# A minibinder at the surface of a bacterial rRNA nuclease

The starting design was a 77-residue, three-helix minibinder that rested its first two helices against a putative pre-16S rRNA nuclease from bacteria. Every structure and binding outcome described here was computed, not measured.

Target sequence: MRLMGLDVGDKRIGVALSDEGAIIATPKETLERRGNRKDIAHLLELARIEDVAEILVGMPLSLDGSEGPQAKKIGRFIEALREATELTVTTWDERFTTVGAERALLEADMSRAKRKQTIDKVAAALILQGYLDSRST

Starting binder sequence: SNEANIIATKIYIERYKRMPLSQKLRYIKGLVRRIEINLRRARKAGDDPEAEVAFAENLAEARQFLKEVKAEIKAAQ

Predicted complex (target, then binder):
């Protein structure tokens, strides 16, 4: 089964896909935000083409488990996504994982907009990979 | 993009080194396959020789890890 991983930001959505064996996540694309409806339509078409069975969305909860403003925006995106598809939509808690530290190291090297698009889809792959690793043990 | 795939692969190799043995074989087999695909695509495109070198180096390293983990598992039986 193939999974799609999403790193939902204000300006861009990073997109990653797994292999059909759900072992390794690879960066796929960075989508410029055009609003939830248009963004979701694009992602679901990609999911159909790639025969995706499950969509994973990273959730940036505060350390105490509460939803900050960004988490609330992502919650509304997830609600709209679930209404638009019958695919399983899973949230993945980004707290206490190596993904945050890895992302921070990549962002420390940021210098240009081209780099930011690369980092967004890499971050989506790291998020999805963490989920895949967590369920294979 | 080749750059994104190279970056992700380097991080995955570092994660592999910290994995318990029970997960290493399945993971490194999958990683080898993904690097092989990336290298094949980069060679077909022919427009990024630095990426071809990077993928080939990553592939050689991952294949060595695959050999080592197979030997480690066999020794533990």
């Amino acid at each position: 089964m193939r999974l799609m991983g999403l790193d939902v930001g204000d300006k861009r959505i990073g997109v990653a896909l797994s292999d059909e064996g759900a072992i390794i996540a690879t960066p796929k694309e960075t989508l410029e935000r055009r609003g939830n409806r248009k963004d979701i339509a694009h992602l679901l078409e990609l999911a159909r083409i790639e025969d995706v069975a499950e969509i994973l969305v990273g959730m940036p909860l505060s350390l105490d488990g509460s939803e900050g403003p960004q988490a609330k925006k992502i919650g509304r995106f997830i609600e709209a996504l679930r209404e638009a598809t019958e695919l399983t939509v899973t949230t993945w808690d980004e707290r206490f994982t190596t993904v945050g530290a890895e992302r921070a190291l990549l962002e420390a090297d940021m210098s240009r907009a081209k780099r930011k698009q690369t980092i967004d889809k890499v971050a989506a792959a790291l998020i999805l990979q963490g989920y895949l690793d967590s369920r294979s043990t | 993009s080749n750059e994104a795939n190279i970056i992700a692969t380097k991080i995955y190799i570092e994660r592999y080194k910290r994995m318990p043995l029970s997960q290493k074989l399945r993971y490194i087999k999958g990683l080898v396959r993904r690097i092989e695909i990336n290298l094949r695509r980069a060679r077909k495109a022919g427009d990024d020789p630095e990426a071809e070198v990077a993928f080939a180096e990553n592939l050689a390293e991952a294949r060595q890890f695959l050999k080592e983990v197979k030997a480690e598992i066999k020794a533990a039986q």

On binder helix 1, A4 and A8 sat against target P27, while I7 and I11 covered a patch including target L106, V122 and L126. Binder Y12 hydrogen-bonded to the target backbone, and E3 and R15 formed salt bridges with target R115 and E102, respectively. From helix 2, R26, Y27 and R34 lay along the target loop carrying I23 and I24.

## The interface rim and the scaffold behind it

The first step was R15Q/Q23N. Binder R15 had paired with target E102, and Q23, on helix 2, had rested against target T137. The predicted outcome was a greatly destabilized complex, and the starting design was kept. No reliable pose emerged. Losing the salt bridge to a neutral glutamine was a plausible cause, but the two mutations could not be separated.

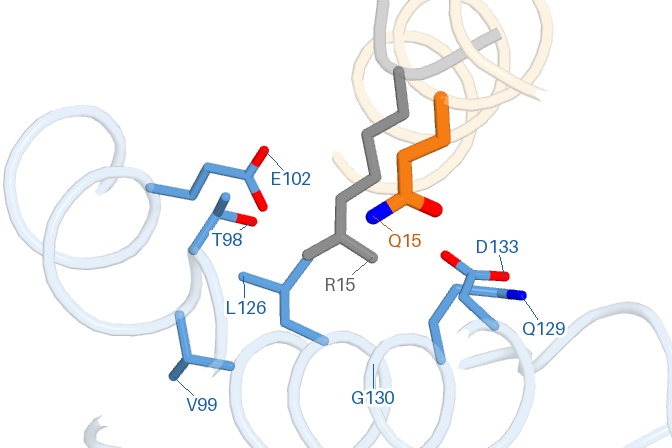
R15Q near target E102, L126 and D133, with the old side chain in gray, the new one in orange and target residues in blue. Dashes in these pictures mark polar contacts in a single prediction; the text goes by what most predictions agree on, which may be fewer bonds.

Next, F65L changed a helix 3 residue that had no steady contact with the target. Put simply, the binder was predicted to stick more tightly, and this became the best design so far. L65 made no steady contact either, but binder Y12 and R15 now packed against target L126, and R15 hydrogen-bonded to its backbone. The smaller side chain may have let the helices settle differently, adjusting the interface from a distance.

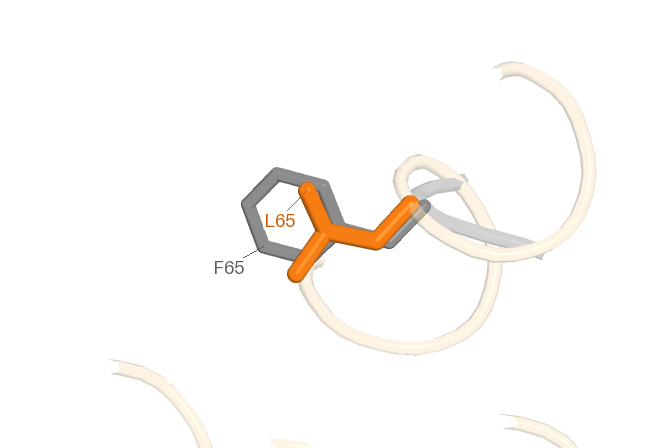
F65L on the binder, with no target residue close enough to be drawn.

With F65L carried forward, S22T added a methyl group to a helix 2 serine that did not consistently touch the target. What we saw in the prediction was steady binding, and S22 stayed. Threonine found no lasting partner either, which probably explained the indifference.

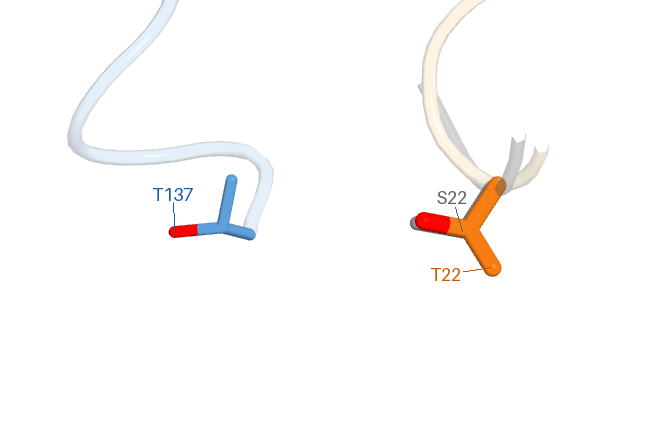
S22T shown with target T137.

E3N removed a charge near the start of helix 1. In the F65L design, E3 only grazed target M110, K114 and T118. Per the model, the mutation probably left recognition intact, and it was not adopted. N3 brushed target M110 and T118, so one marginal contact had apparently replaced another.

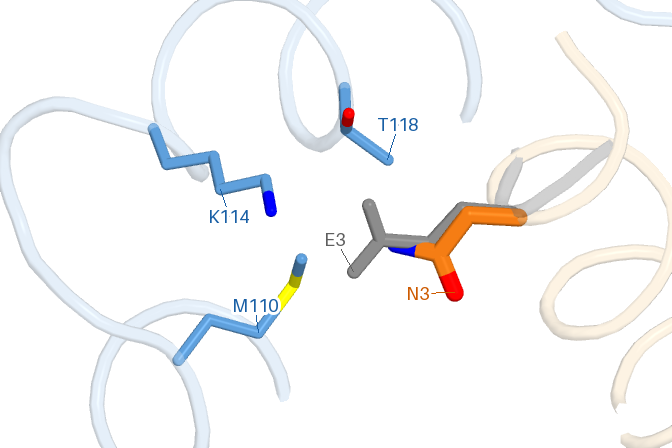
E3N beside target M110, K114 and T118.

## The surface around target L126, I24 and P27

I11V shortened a helix 1 side chain that lay against target E102, L106 and L126. With valine included, the binder was expected to underperform the best design so far, so I11 stayed. V11 still met target E102 and L126 but no longer reached L106. Valine keeps isoleucine's branching and hydrophobic character with one less carbon, which suggested that reach mattered here.

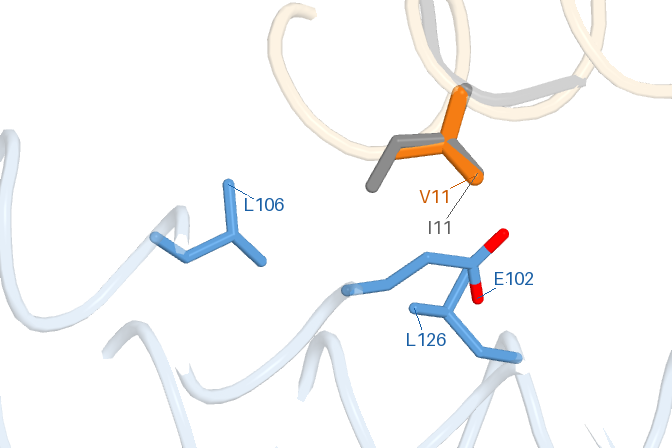
I11V among target E102, L106 and L126.

On helix 2, L31Q put a polar amide in place of a leucine that only skimmed target I24. The computed result was a much less stable complex, and the mutation was dropped. Q31 actually packed against target I24, but binder Y12 lost its own contact with that residue. Glutamine may have disturbed the local hydrophobic packing, or become partly buried without a good hydrogen-bonding partner.

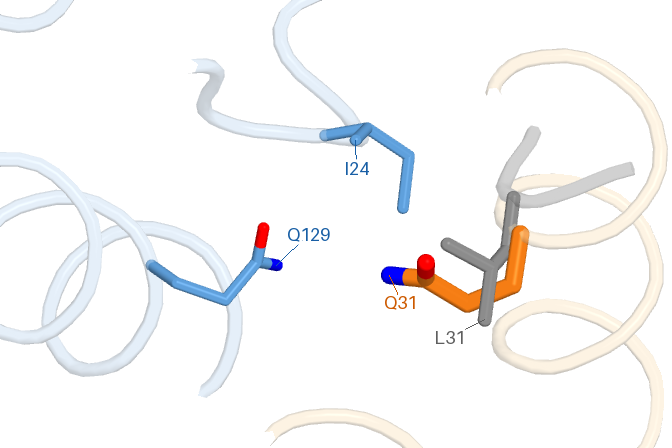
L31Q next to target I24 and Q129.

The following step combined E3D/Y12K. Binder E3 was only lightly engaged, while Y12 packed against target I24, A25, L126 and Q129 and hydrogen-bonded to the backbone of A25 and A125. In short, the pair was predicted to make the binder stick far less tightly, and it was discarded. There was no trustworthy pose to inspect. Y12K was the likelier culprit, since a flexible, charged lysine is a poor substitute for a ring and its hydroxyl, but it was not tested alone.

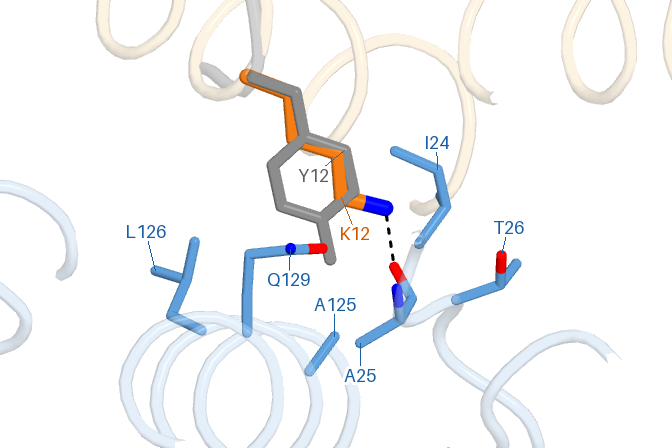
Y12K amid target I24, A25, A125, L126 and Q129.

I11R brought a long, charged side chain to the spot where isoleucine touched target E102, L106 and L126. Once it was introduced, the modelled binding was far looser, and I11 was again retained. R11 kept contact with target L126 and formed a salt bridge with D109, while binder R15 gained one with target D133. However, binder Y12 and R15 both lost their hold on target L126. The new charge pairs apparently could not repay the lost hydrophobic packing.

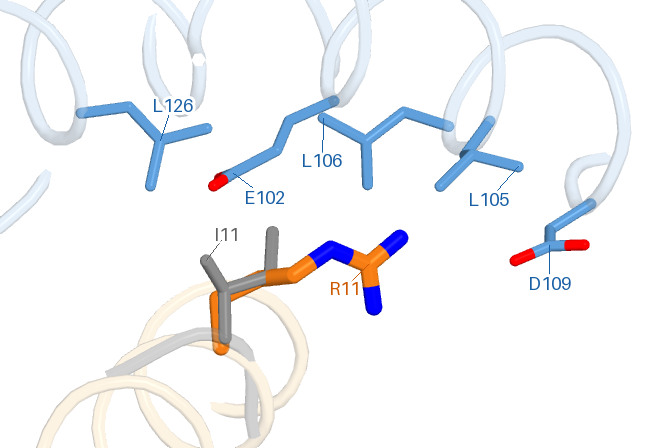
I11R with target E102, L106, D109 and L126.

A4W/R15Y placed large aromatic rings toward both ends of helix 1. A4 had nestled against target P27 and K121, and R15 had engaged target E102 and L126. According to the model, the pair probably impaired recognition severely, and neither mutation was kept. The binder took a different pose, with W4 on target T26, P27 and V122, and Y15 on target T98, A101 and L105. Tryptophan may have been too bulky for alanine's space, though the lost salt bridge could also have contributed.

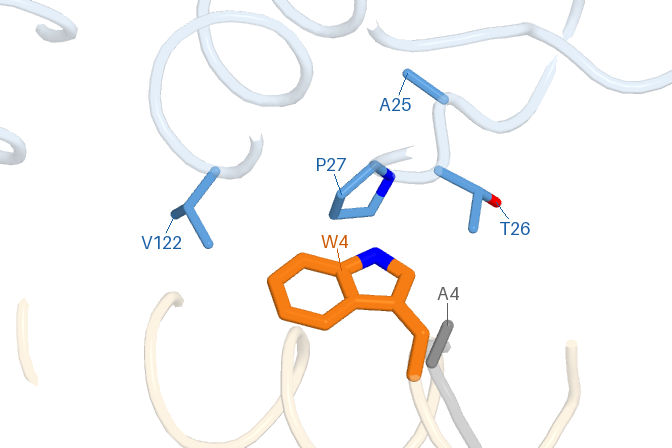
A4W near target T26, P27 and V122, with the old binder laid onto the new pose.

## Around target Q129, D133 and E102

Y27F/A76L came next. Binder Y27, on helix 2, lay against target I24, Q129 and D133, whereas A76, on helix 3, had no steady target contact. With both mutations included, the binder was predicted to outbind the best design so far, and it took over that role.

F27 kept target I24 and Q129 but let go of D133, and L76 stayed out of the interface. Removing the hydroxyl may have preserved the ring's packing while avoiding the cost of shielding a polar group from water. An indirect contribution from L76 could not be excluded.

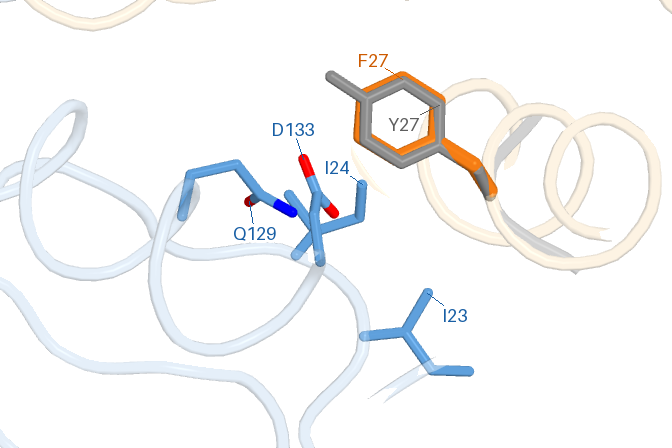
Y27F beside target I23, I24, Q129 and D133.

On this F65L/Y27F/A76L background, R15Y was tried alone. The arginine had a salt bridge to target E102, and it both touched L126 and hydrogen-bonded to its backbone. The predicted effect was to destabilize the complex, so R15 remained. Y15 instead met target T98 and D133, hydrogen-bonding to the latter, and binder Y12 gained a hydrogen bond to target Q129. These contacts seemed unable to replace arginine's combination of charge pairing and backbone bonding.

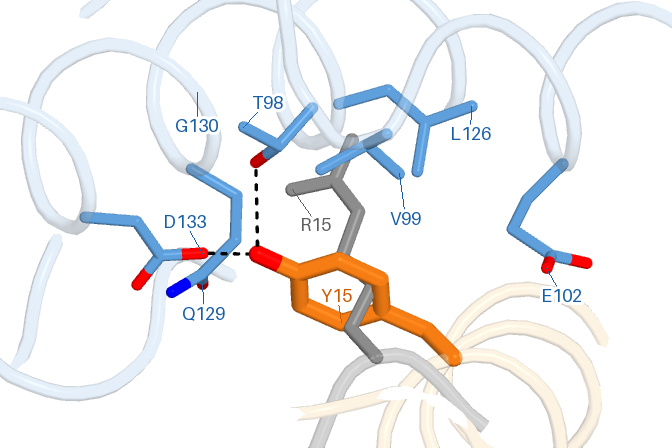
R15Y among target T98, E102, L126 and D133.

F27L exchanged the ring resting on target I24 and Q129 for a branched aliphatic side chain. Simply put, the binder was expected to stick less tightly, and F27 stayed. L27 leaned on target D133 instead. Binder Y16 gained a hydrogen bond to target Q129 and binder L31 met target I24, but binder E3, R26 and R34 lost their packing against target T118, I23 and T26, respectively. Hydrophobicity alone appeared insufficient without the ring's broad, flat shape.

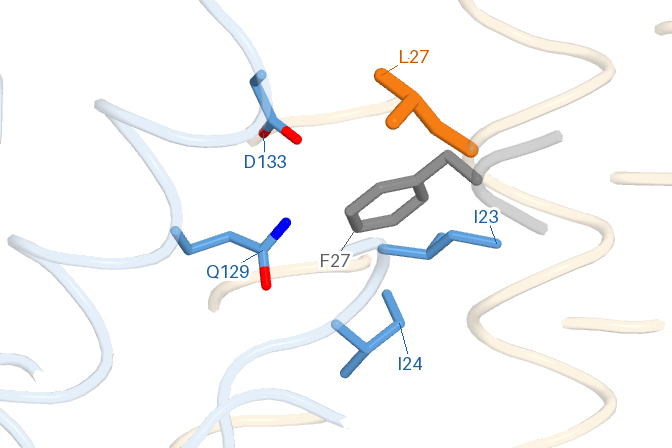
F27L with target I23, I24, Q129 and D133.

R18E reversed the charge of a helix 1 residue that made only glancing contact with target E102. When it was introduced, computed binding held steady, and the mutation was left behind. E18 had no consistent target contact, so the position was probably too peripheral for its charge to matter much.

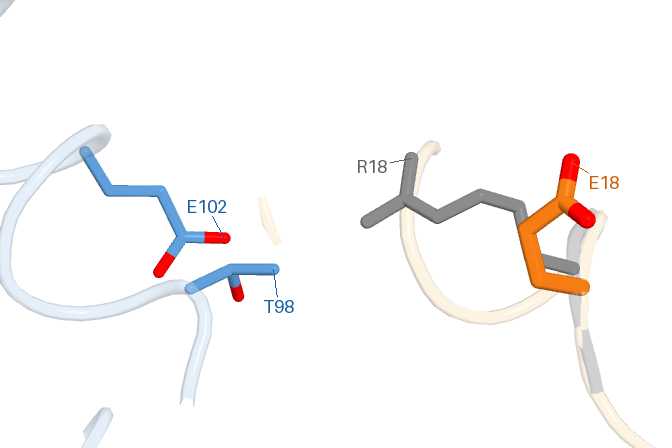
R18E near target T98 and E102.

F27S put a small polar residue in place of the ring that covered target I24 and Q129. The model indicated that this probably impaired recognition, and it was not kept. S27 hydrogen-bonded to target D133, binder Y16 engaged target Q129 and D133, and binder L31 reached target I24, while binder Y12 lost that contact. As with leucine, neighboring residues picked up contacts but seemingly could not make up for the missing ring.

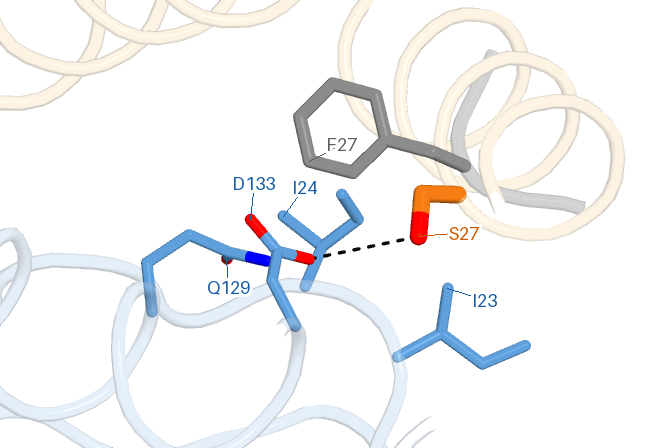
F27S alongside target I23, I24, Q129 and D133.

M19H altered the loop between the first two binder helices, where methionine just brushed target D133. With histidine in place, the binder was predicted to track the best design so far closely, and M19 was retained. H19 did hydrogen-bond to target D133. At the edge of an interface, such a bond may simply replace one with water and yield little net gain.

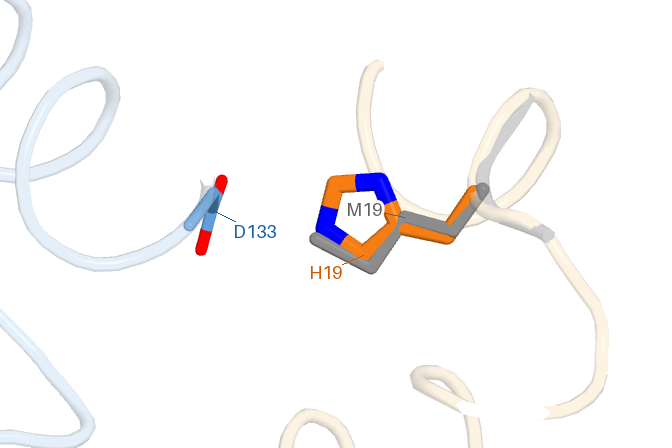
M19H next to target D133.

## The tip of helix 1 and the aromatic contacts

E3L/Y12N changed both E3, which now rested on target T118, and Y12, with its backbone hydrogen bonds and its packing against target I24, A25, L126 and Q129. The modelled outcome was a strongly destabilized complex, and the pair was rejected.

L3 kept the contact with target T118, but N12 only grazed target I24, A25 and Q129. Binder R15 stopped packing against target L126, meeting Q129 and forming a salt bridge with D133. The contacts pointed toward asparagine being too short to do tyrosine's job, although this step did not isolate it.

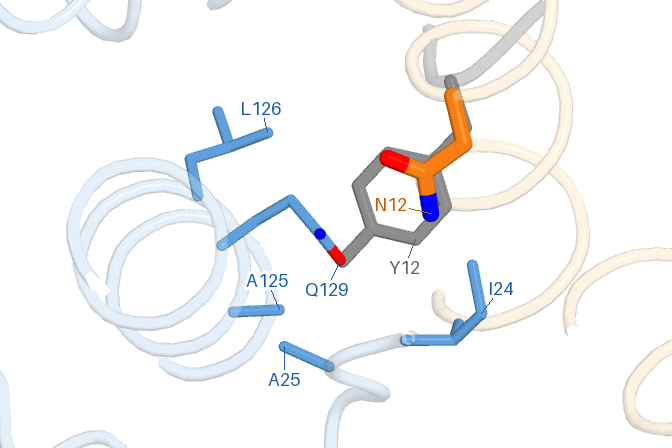
Y12N among target I24, A25, A125, L126 and Q129.

E3N/F27Y replaced the glutamate lying on target T118 and restored the hydroxyl to the ring touching target I24 and Q129. In plain terms, the binder was predicted to hold on less tightly, so neither mutation was adopted. N3 moved onto target M110, and Y27 again touched target I24, Q129 and D133. Because E3N had been neutral earlier, the hydroxyl was the more likely cause, though that earlier test used a different background.

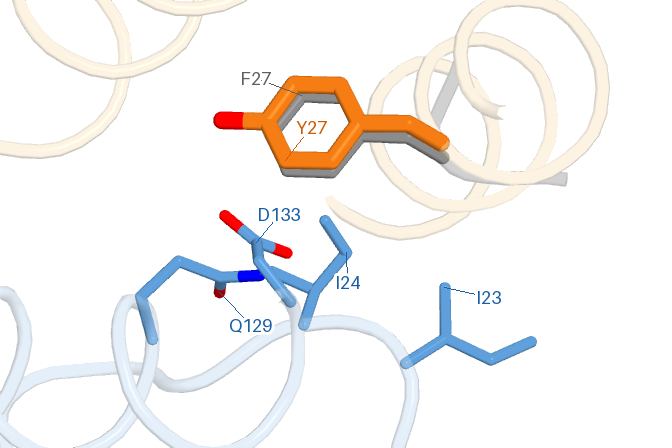
F27Y beside target I23, I24, Q129 and D133.

## The whole interface

The best design overall carried Y27F/F65L/A76L. It was predicted to bind far better than the starting design, with a confidently modelled interface, even though F27 was the only mutated residue in steady contact with the target.

Final binder sequence: SNEANIIATKIYIERYKRMPLSQKLRFIKGLVRRIEINLRRARKAGDDPEAEVAFAENLAEARQLLKEVKAEIKALQ

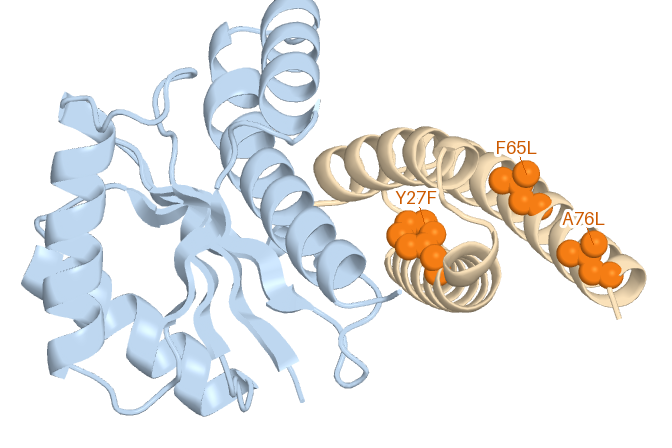
The whole final complex, with the target in pale blue, the binder in pale orange and the side chains that differ from the start as orange spheres.

## What this target wants from a binder

The predictions favored a helix 1 that gathered I11, Y12 and R15 around target L126. Position 11 did best with a hydrophobic side chain long enough to reach target L106, and position 15 with an arginine linking target E102 to the backbone of L126. Tyrosine at 12 supplied both ring packing and backbone hydrogen bonds, and a small alanine at 4 fitted against target P27, though those two positions were changed only in paired mutations.

On helix 2, the models favored an aromatic ring at 27 against target I24 and Q129, probably phenylalanine over tyrosine, with leucine kept nearby at 31. Behind the interface, they preferred leucine to phenylalanine at 65. The single mutations at binder positions 3, 18, 19 and 22 made little predicted difference.

The predictions argued against shortening or charging position 11, giving up the rings at 12 or 27, replacing the arginine at 15, or putting a polar residue at 31. New hydrogen bonds and salt bridges to target D133 never came with an improvement in the steps that tested a mutation and produced them directly, so the safer choice appeared to be preserving the packing around target I24 and L126.